# Shaping a helical minibinder against a nucleotidyl transferase domain

The site on this polymerase nucleotidyl transferase domain-containing protein posed a mixed chemical problem. Aromatic and aliphatic side chains lay beside exposed backbone groups and several charged residues, so a binder had to cover nonpolar surface while compensating polar groups for the water it displaced.

The starting design, a minibinder of 73 residues, met the site with two helices. Nothing here was made or assayed, and all structures and binding effects are predictions.

Target sequence: MTIMATFVEEREAHREARREKLSIALEEIIELLKGMGALRVVVFGSFVAGRLRRWSDLDILAVMPPSRSGGEWFRLVNDAVDTDVPADILTFTPEELESARERSSFVRHALRTGRVVHG

Starting design: MKRERLEKRRRRLENQIANAERRFAVYQEIYKDDPENSPKKQRFIREFVQEAQYLEEKLARVIRKLERVEEEQ

Computed backbone of the complex, before any changes:
Amino acid sequence: MTIMATFVEEREAHREARREKLSIALEEIIELLKGMGALRVVVFGSFVAGRLRRWSDLDILAVMPPSRSGGEWFRLVNDAVDTDVPADILTFTPEELESARERSSFVRHALRTGRVVHG
Amino acid sequence: MKRERLEKRRRRLENQIANAERRFAVYQEIYKDDPENSPKKQRFIREFVQEAQYLEEKLARVIRKLERVEEEQ
């Protein structure tokens, strides 16, 4: 039926527009992290799996130089973000990442299934 | 400042606050079994509070500017 076909087409167009917006925001965040000296950047979650969730549309894990804590790095990255796209931005020093891996199956899963985009 | 630019700033700040809240939730989960006085737990709580306060102060200023623009129209 025409109404049903239009509904499906509109939802697909919305999903494609969302994916494009996410890709632009992702590239911006990756470049910010690289400019700040990121040692490694991993993208994980629904964006990598091709499924979009309401919670977080971008899931990024960055290993940062130990000159600052992960929280201080987060503040710098978050202040520089020029998009209104929701993002999980997880910044760790190498020591903090090792500690988080030991404590969290979520972190272990993100590293196992994520895509290394830098480093 | 133009209302459109101020509204864009407001939305960006709201997103930055949400990003900070999401990070805090992840860290709460990572360190859920640490004692309350754990240095790592205390540090991420302090970092979140400082970031949230900073962003909320900036958001409040943008909201006040938007209110002035609306009153002038």

Each design was compared with the best one so far, called the reference, which was initially the starting design. Residues belong to the binder unless marked as the target's.

## Design 1: N15D, R43Y, Y54W

With N15D, R43Y and Y54W, the design was expected to be a much weaker binder. N15 had hydrogen-bonded to the backbone of target T83 and rested against target D84, while R43 and Y54 on helix 2 had little or no contact. The variant could not be placed reliably, so repulsion between D15 and target D84 was only a plausible cause.

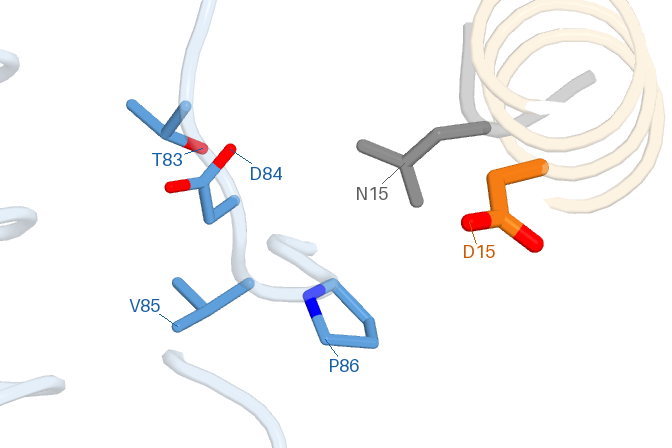
N15D beside target T83, D84, V85 and P86, with the old side chain gray, the new one orange and target residues blue. Only one of the repeated predictions is pictured each time, with dashes for its possible hydrogen bonds; the text counts only contacts that most of the models share.

## Design 2: N19E, E51K, Y54H

N19E, E51K and Y54H were predicted to be severely damaging. N19 had hydrogen-bonded to target N78 and the backbone of target A87, and E51 had touched target R75 and N78. No dependable pose emerged. Both new charges may have met their own kind, E19 near target D88 and K51 near target R75.

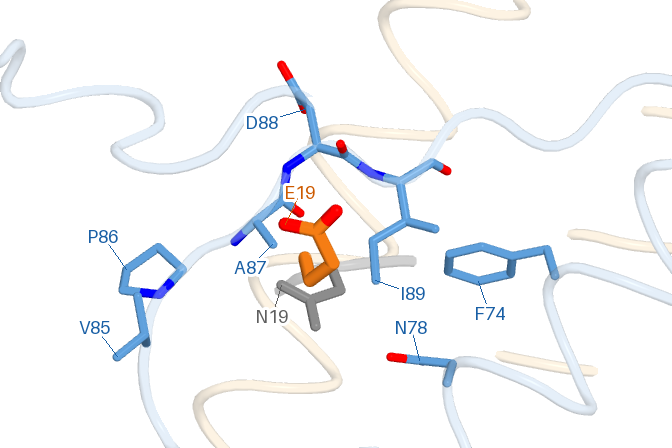
N19E, overlaid on the reference pose, near target N78, A87 and D88.

## Design 3: R23E, Y27A, L55E

By the model, R23E, Y27A and L55E made binding far less likely. R23 had covered target F74, and Y27 had lain against target F92 while hydrogen-bonding to the backbone of target T91. L55 had only grazed the site. The new contacts were uncertain, but alanine probably left aromatic surface uncovered.

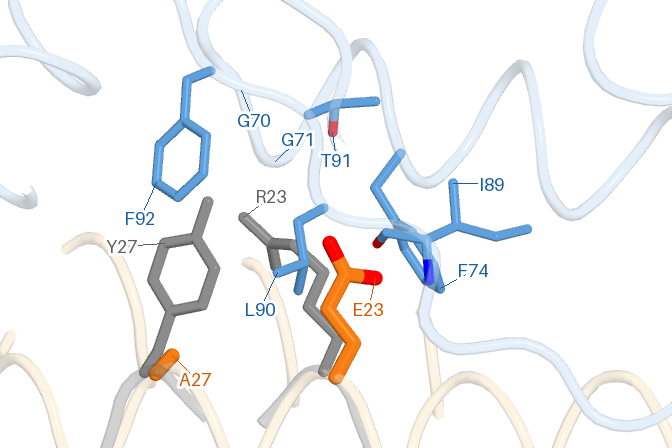
R23E and Y27A, overlaid on the reference pose, near target F74, T91 and F92.

## Design 4: Y27I, D34F, E47D

The modelled interface deteriorated sharply with Y27I, D34F and E47D. These replacements removed the ring and hydroxyl of Y27, took away the loop carboxylate paired with target R103, and shortened the side chain that reached target S69. Without a trustworthy pose, their effects could not be separated.

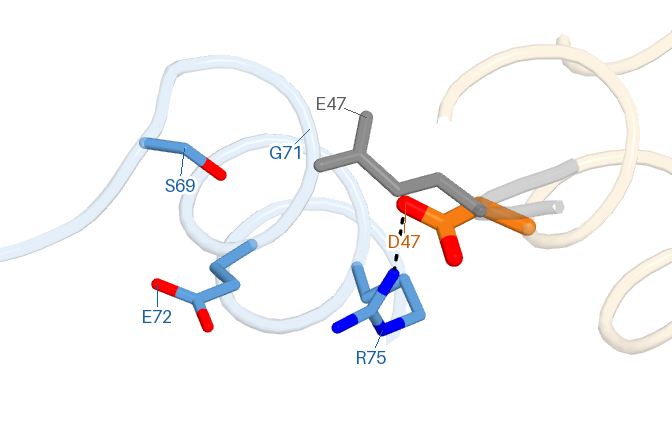
E47D beside target S69, G71, E72 and R75.

## Design 5: Q16F, I30T, Y31S

A much weaker binder was expected from Q16F, I30T and Y31S. Q16 had hydrogen-bonded to target N78, I30 had nestled among target F92, A100, R103 and V107, and Y31 had leaned on target R103. The binder found no convincing position, perhaps because smaller polar residues covered that patch poorly or because phenylalanine crowded target N78.

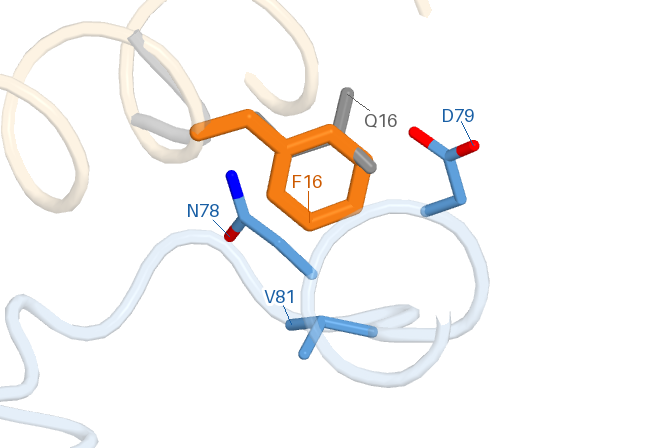
Q16F, overlaid on the reference pose, near target N78, D79 and V81.

## Design 6: N15W, R22H, D33G

N15W, R22H and D33G were predicted to be advantageous, and this design became the reference. Position 15 exchanged its hydrogen bond to the target backbone for packing along target D84, V85 and P86, a loop that plausibly suited a broad indole ring. H22 replaced the salt bridge to target D88 with a hydrogen bond, leaving target W55 and touching target F106. Position 33 made no lasting contact in either form. Elsewhere, K8 gained a salt bridge with target D84, while Y27 lost its bond to target T91.

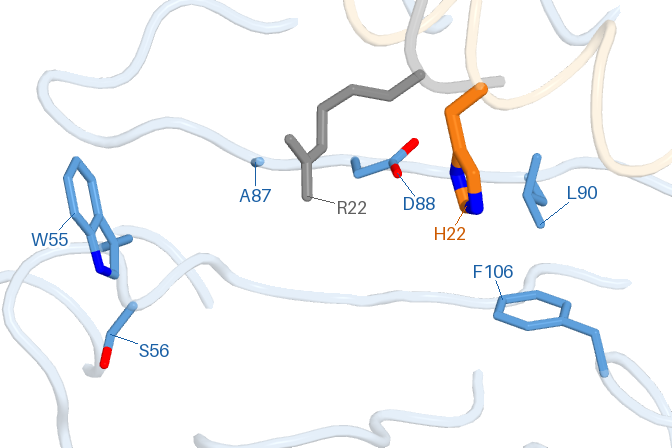
R22H among target W55, D88, L90 and F106.

## Design 7: R12K, H22R, R23Q

With R12K, H22R and R23Q, the modelled interface deteriorated. R12 had engaged target D82, D84 and the T83 backbone, whereas lysine kept only the salt bridge to target D82. R22 recovered its salt bridge with target D88, and Q23 added hydrogen bonds to target T91. Those gains apparently did not offset the losses, which included I30's packing against target R103.

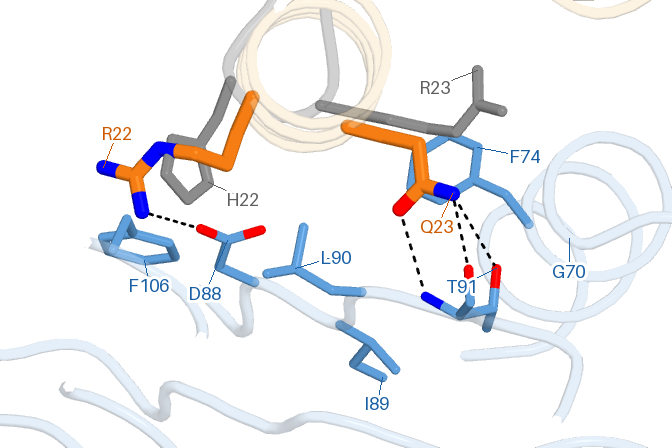
R23Q and H22R near target F74, D88, L90 and T91.

## Design 8: Q16R, Y27W, E51M

The design carrying Q16R, Y27W and E51M was less likely to bind, by the model. R16 gained a salt bridge with target D79 but gave up the hydrogen bonds to target N78. W27 stayed on target F92 and reached target E96. M51 lay against target F74, abandoning the salt bridge with target R75. The lost polar pairings may have outweighed the new contacts.

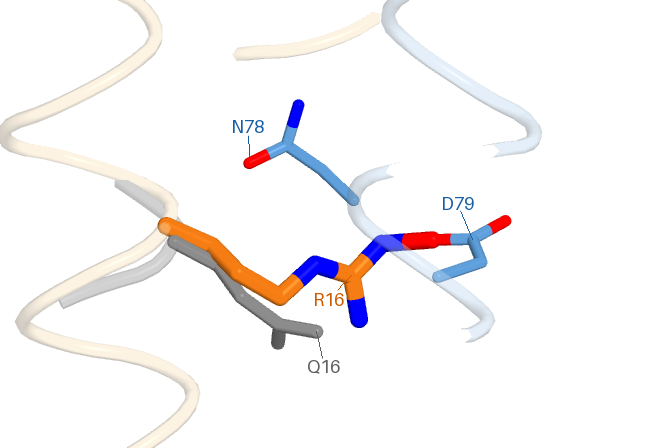
Q16R beside target N78 and D79.

## Design 9: N19S, A20N, R23L

N19S, A20N and R23L gave a design expected to be a stronger binder, and all were carried into the new reference. S19 hydrogen-bonded to target D88, where asparagine had bonded to target N78 and A87. N20 remained against target F74. L23 kept arginine's contacts with target F74 and L90 and added target F92, suggesting that this nonpolar patch preferred a hydrocarbon side chain to a charged one.

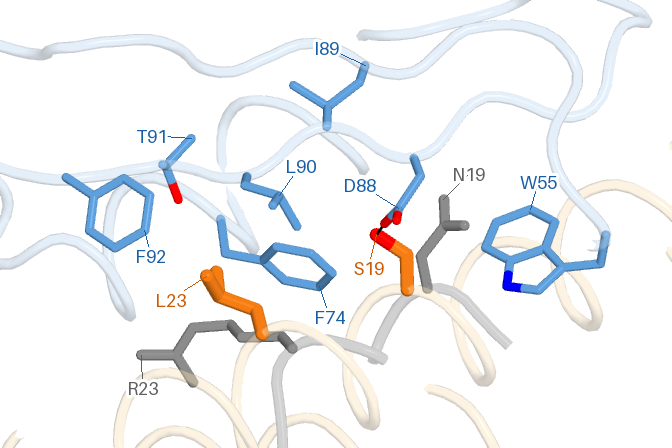
N19S and R23L among target W55, F74, D88, L90 and F92.

## Design 10: K8R, R12Y, A18M

K8R, R12Y and A18M were predicted to be tolerated, with no clear change, so the reference stayed. R8 added a salt bridge with target D82. Y12 hydrogen-bonded to target N78 and lay on target V81 and T83, where R12 had only brushed the loop. M18 touched target W55, as alanine had. The extra contacts did not explain the unchanged outcome.

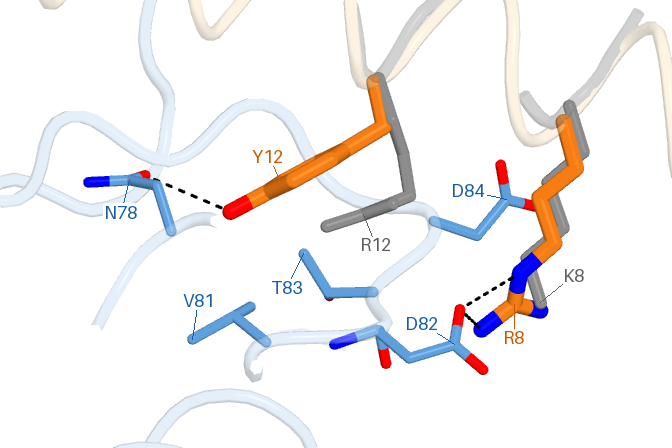
R12Y and K8R near target N78, V81, D82, T83 and D84.

## Design 11: Q16V, I17Q, A18K

The modelled interface improved with Q16V, I17Q and A18K, making this design the reference. V16 lost glutamine's bond to the backbone of target N78 but fitted against both target F74 and N78. K18 stayed on target W55, and position 17 remained out of steady contact. Meanwhile, R12 settled against target N78, V81 and T83. The compact valine may have made room for it, although no replacement was tested alone.

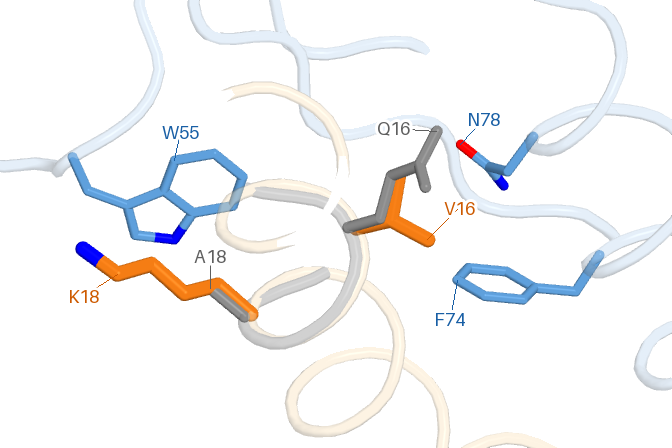
Q16V and A18K near target W55, F74 and N78.

## Design 12: R12E, V16F, K18Q

R12E, V16F and K18Q were predicted to be damaging. E12 bonded to the backbone of target T83, but it lost arginine's bonds to target N78 and V81 and brought negative charge close to target D82. F16 touched target V81 in place of target F74, while Q18 still met target W55. Repulsion and displaced packing were both reasonable explanations.

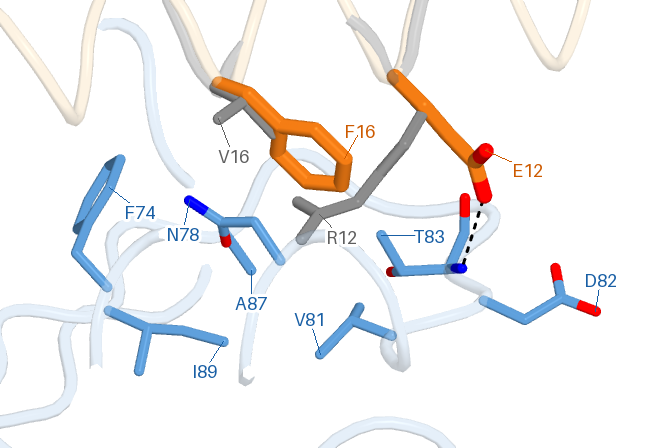
R12E and V16F near target F74, N78, V81, D82 and T83.

## Design 13: S19D, Y31H, R43V

After S19D, Y31H and R43V, the model judged binding much less likely. S19 had hydrogen-bonded to target D88, R43 had formed a salt bridge with target E72, and Y31 had been peripheral. No reliable complex was obtained. Aspartate probably set one carboxylate against another, and valine could not preserve the ion pair.

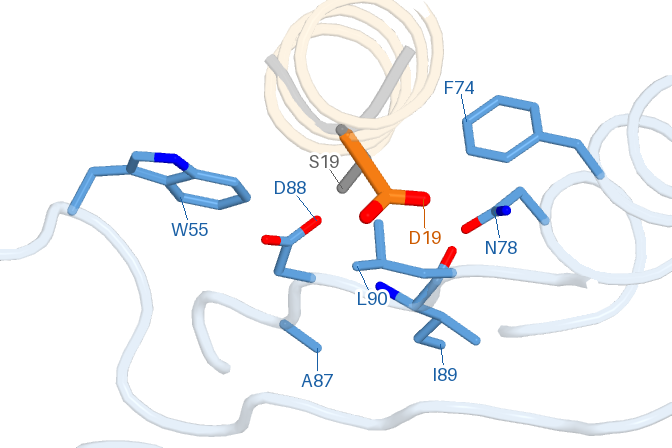
S19D, overlaid on the reference pose, near target W55, F74 and D88.

## Design 14: R12P, E47R, Y54F

R12P, E47R and Y54F were expected to yield a far weaker binder. In the reference, R12 had hydrogen-bonded to target N78 and V81, E47 to target S69, and Y54 to target D79. The variant's placement was unresolved. Proline, which lacks a backbone amide hydrogen, may have disturbed helix 1 besides removing arginine's bonds.

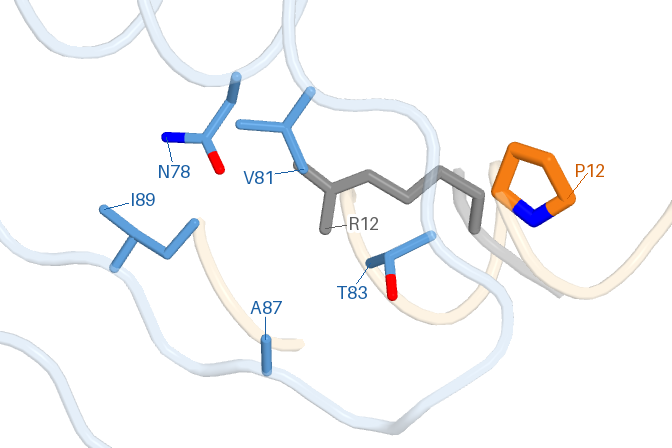
R12P, overlaid on the reference pose, near target N78, V81 and T83.

## Design 15: K18R, I30Q, E51Q

K18R, I30Q and E51Q made the modelled interface deteriorate. R18 still rested on target W55. Q30 kept contact with target S99 and A100 and added a bond to the backbone of target E96. Q51 turned the salt bridge with target R75 into a hydrogen bond. That lost charge pairing, or L23's loss of contact with target F92, may have been the cost.

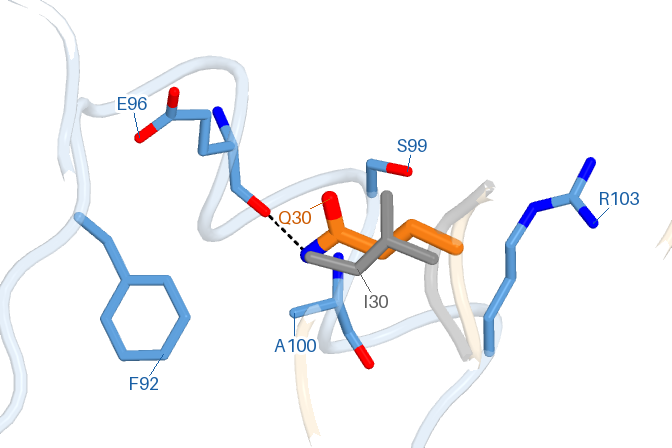
I30Q among target F92, E96, S99, A100 and R103.

## Design 16: S19P, L23Q, Y54F

S19P, L23Q and Y54F were predicted to be highly damaging. P19 lost the hydrogen bond to target D88 and may have strained helix 1. Q23 bonded to the backbone of target T91 but no longer reached target F92. F54, lacking the hydroxyl, stayed on target R75 and lost target D79. R12 also gave up some of its contacts.

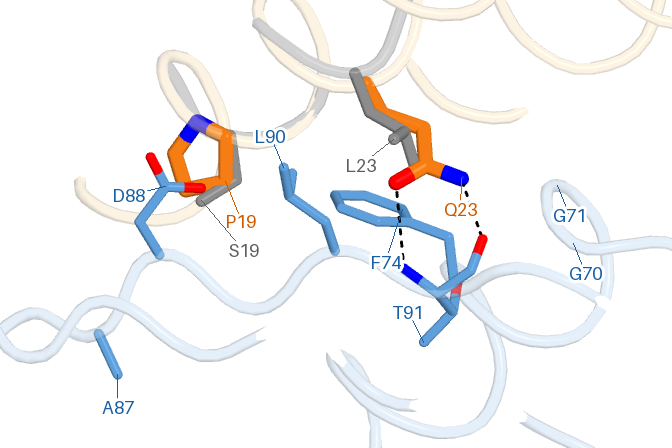
L23Q and S19P near target F74, D88, L90 and T91.

## The resulting binder

Design 11 was the best overall and was expected to be a much stronger binder than the start. It carried N15W, Q16V, I17Q, A18K, N19S, A20N, R22H, R23L and D33G.

Final sequence: MKRERLEKRRRRLEWVQKSNEHLFAVYQEIYKGDPENSPKKQRFIREFVQEAQYLEEKLARVIRKLERVEEEQ

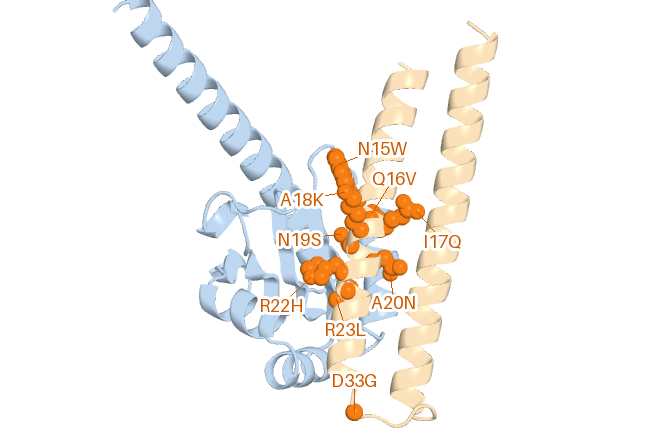
The whole final complex, with the target pale blue, the binder pale orange and side chains that differ from the start as orange spheres.

## What the target wanted from a binder

Because replacements came in groups, preferences at single positions remained inferences. Helix 1 carried most of the modelled interface, and there the predictions favored well-sized nonpolar side chains: tryptophan at 15 against target W55 and the D84 to P86 loop, valine at 16 beside target F74, and leucine at 23 across target F74, L90 and F92. Y27 and I30 extended this packing, while position 18 touched target W55 with every side chain tried.

Around that core, the predictions favored matched polar partners. Serine at 19 and histidine at 22 hydrogen-bonded to target D88, and arginine at 12 reached the backbone of target N78 and V81. On helix 2, E47 met target S69, E51 paired with target R75, and the Y54 hydroxyl bonded to target D79.

The predictions disfavored designs with acidic residues at 12, 15 or 19 near the target's aspartates, proline in helix 1, phenylalanine or arginine at 16, polar replacements at 23 or 30, or no negative charge at 51.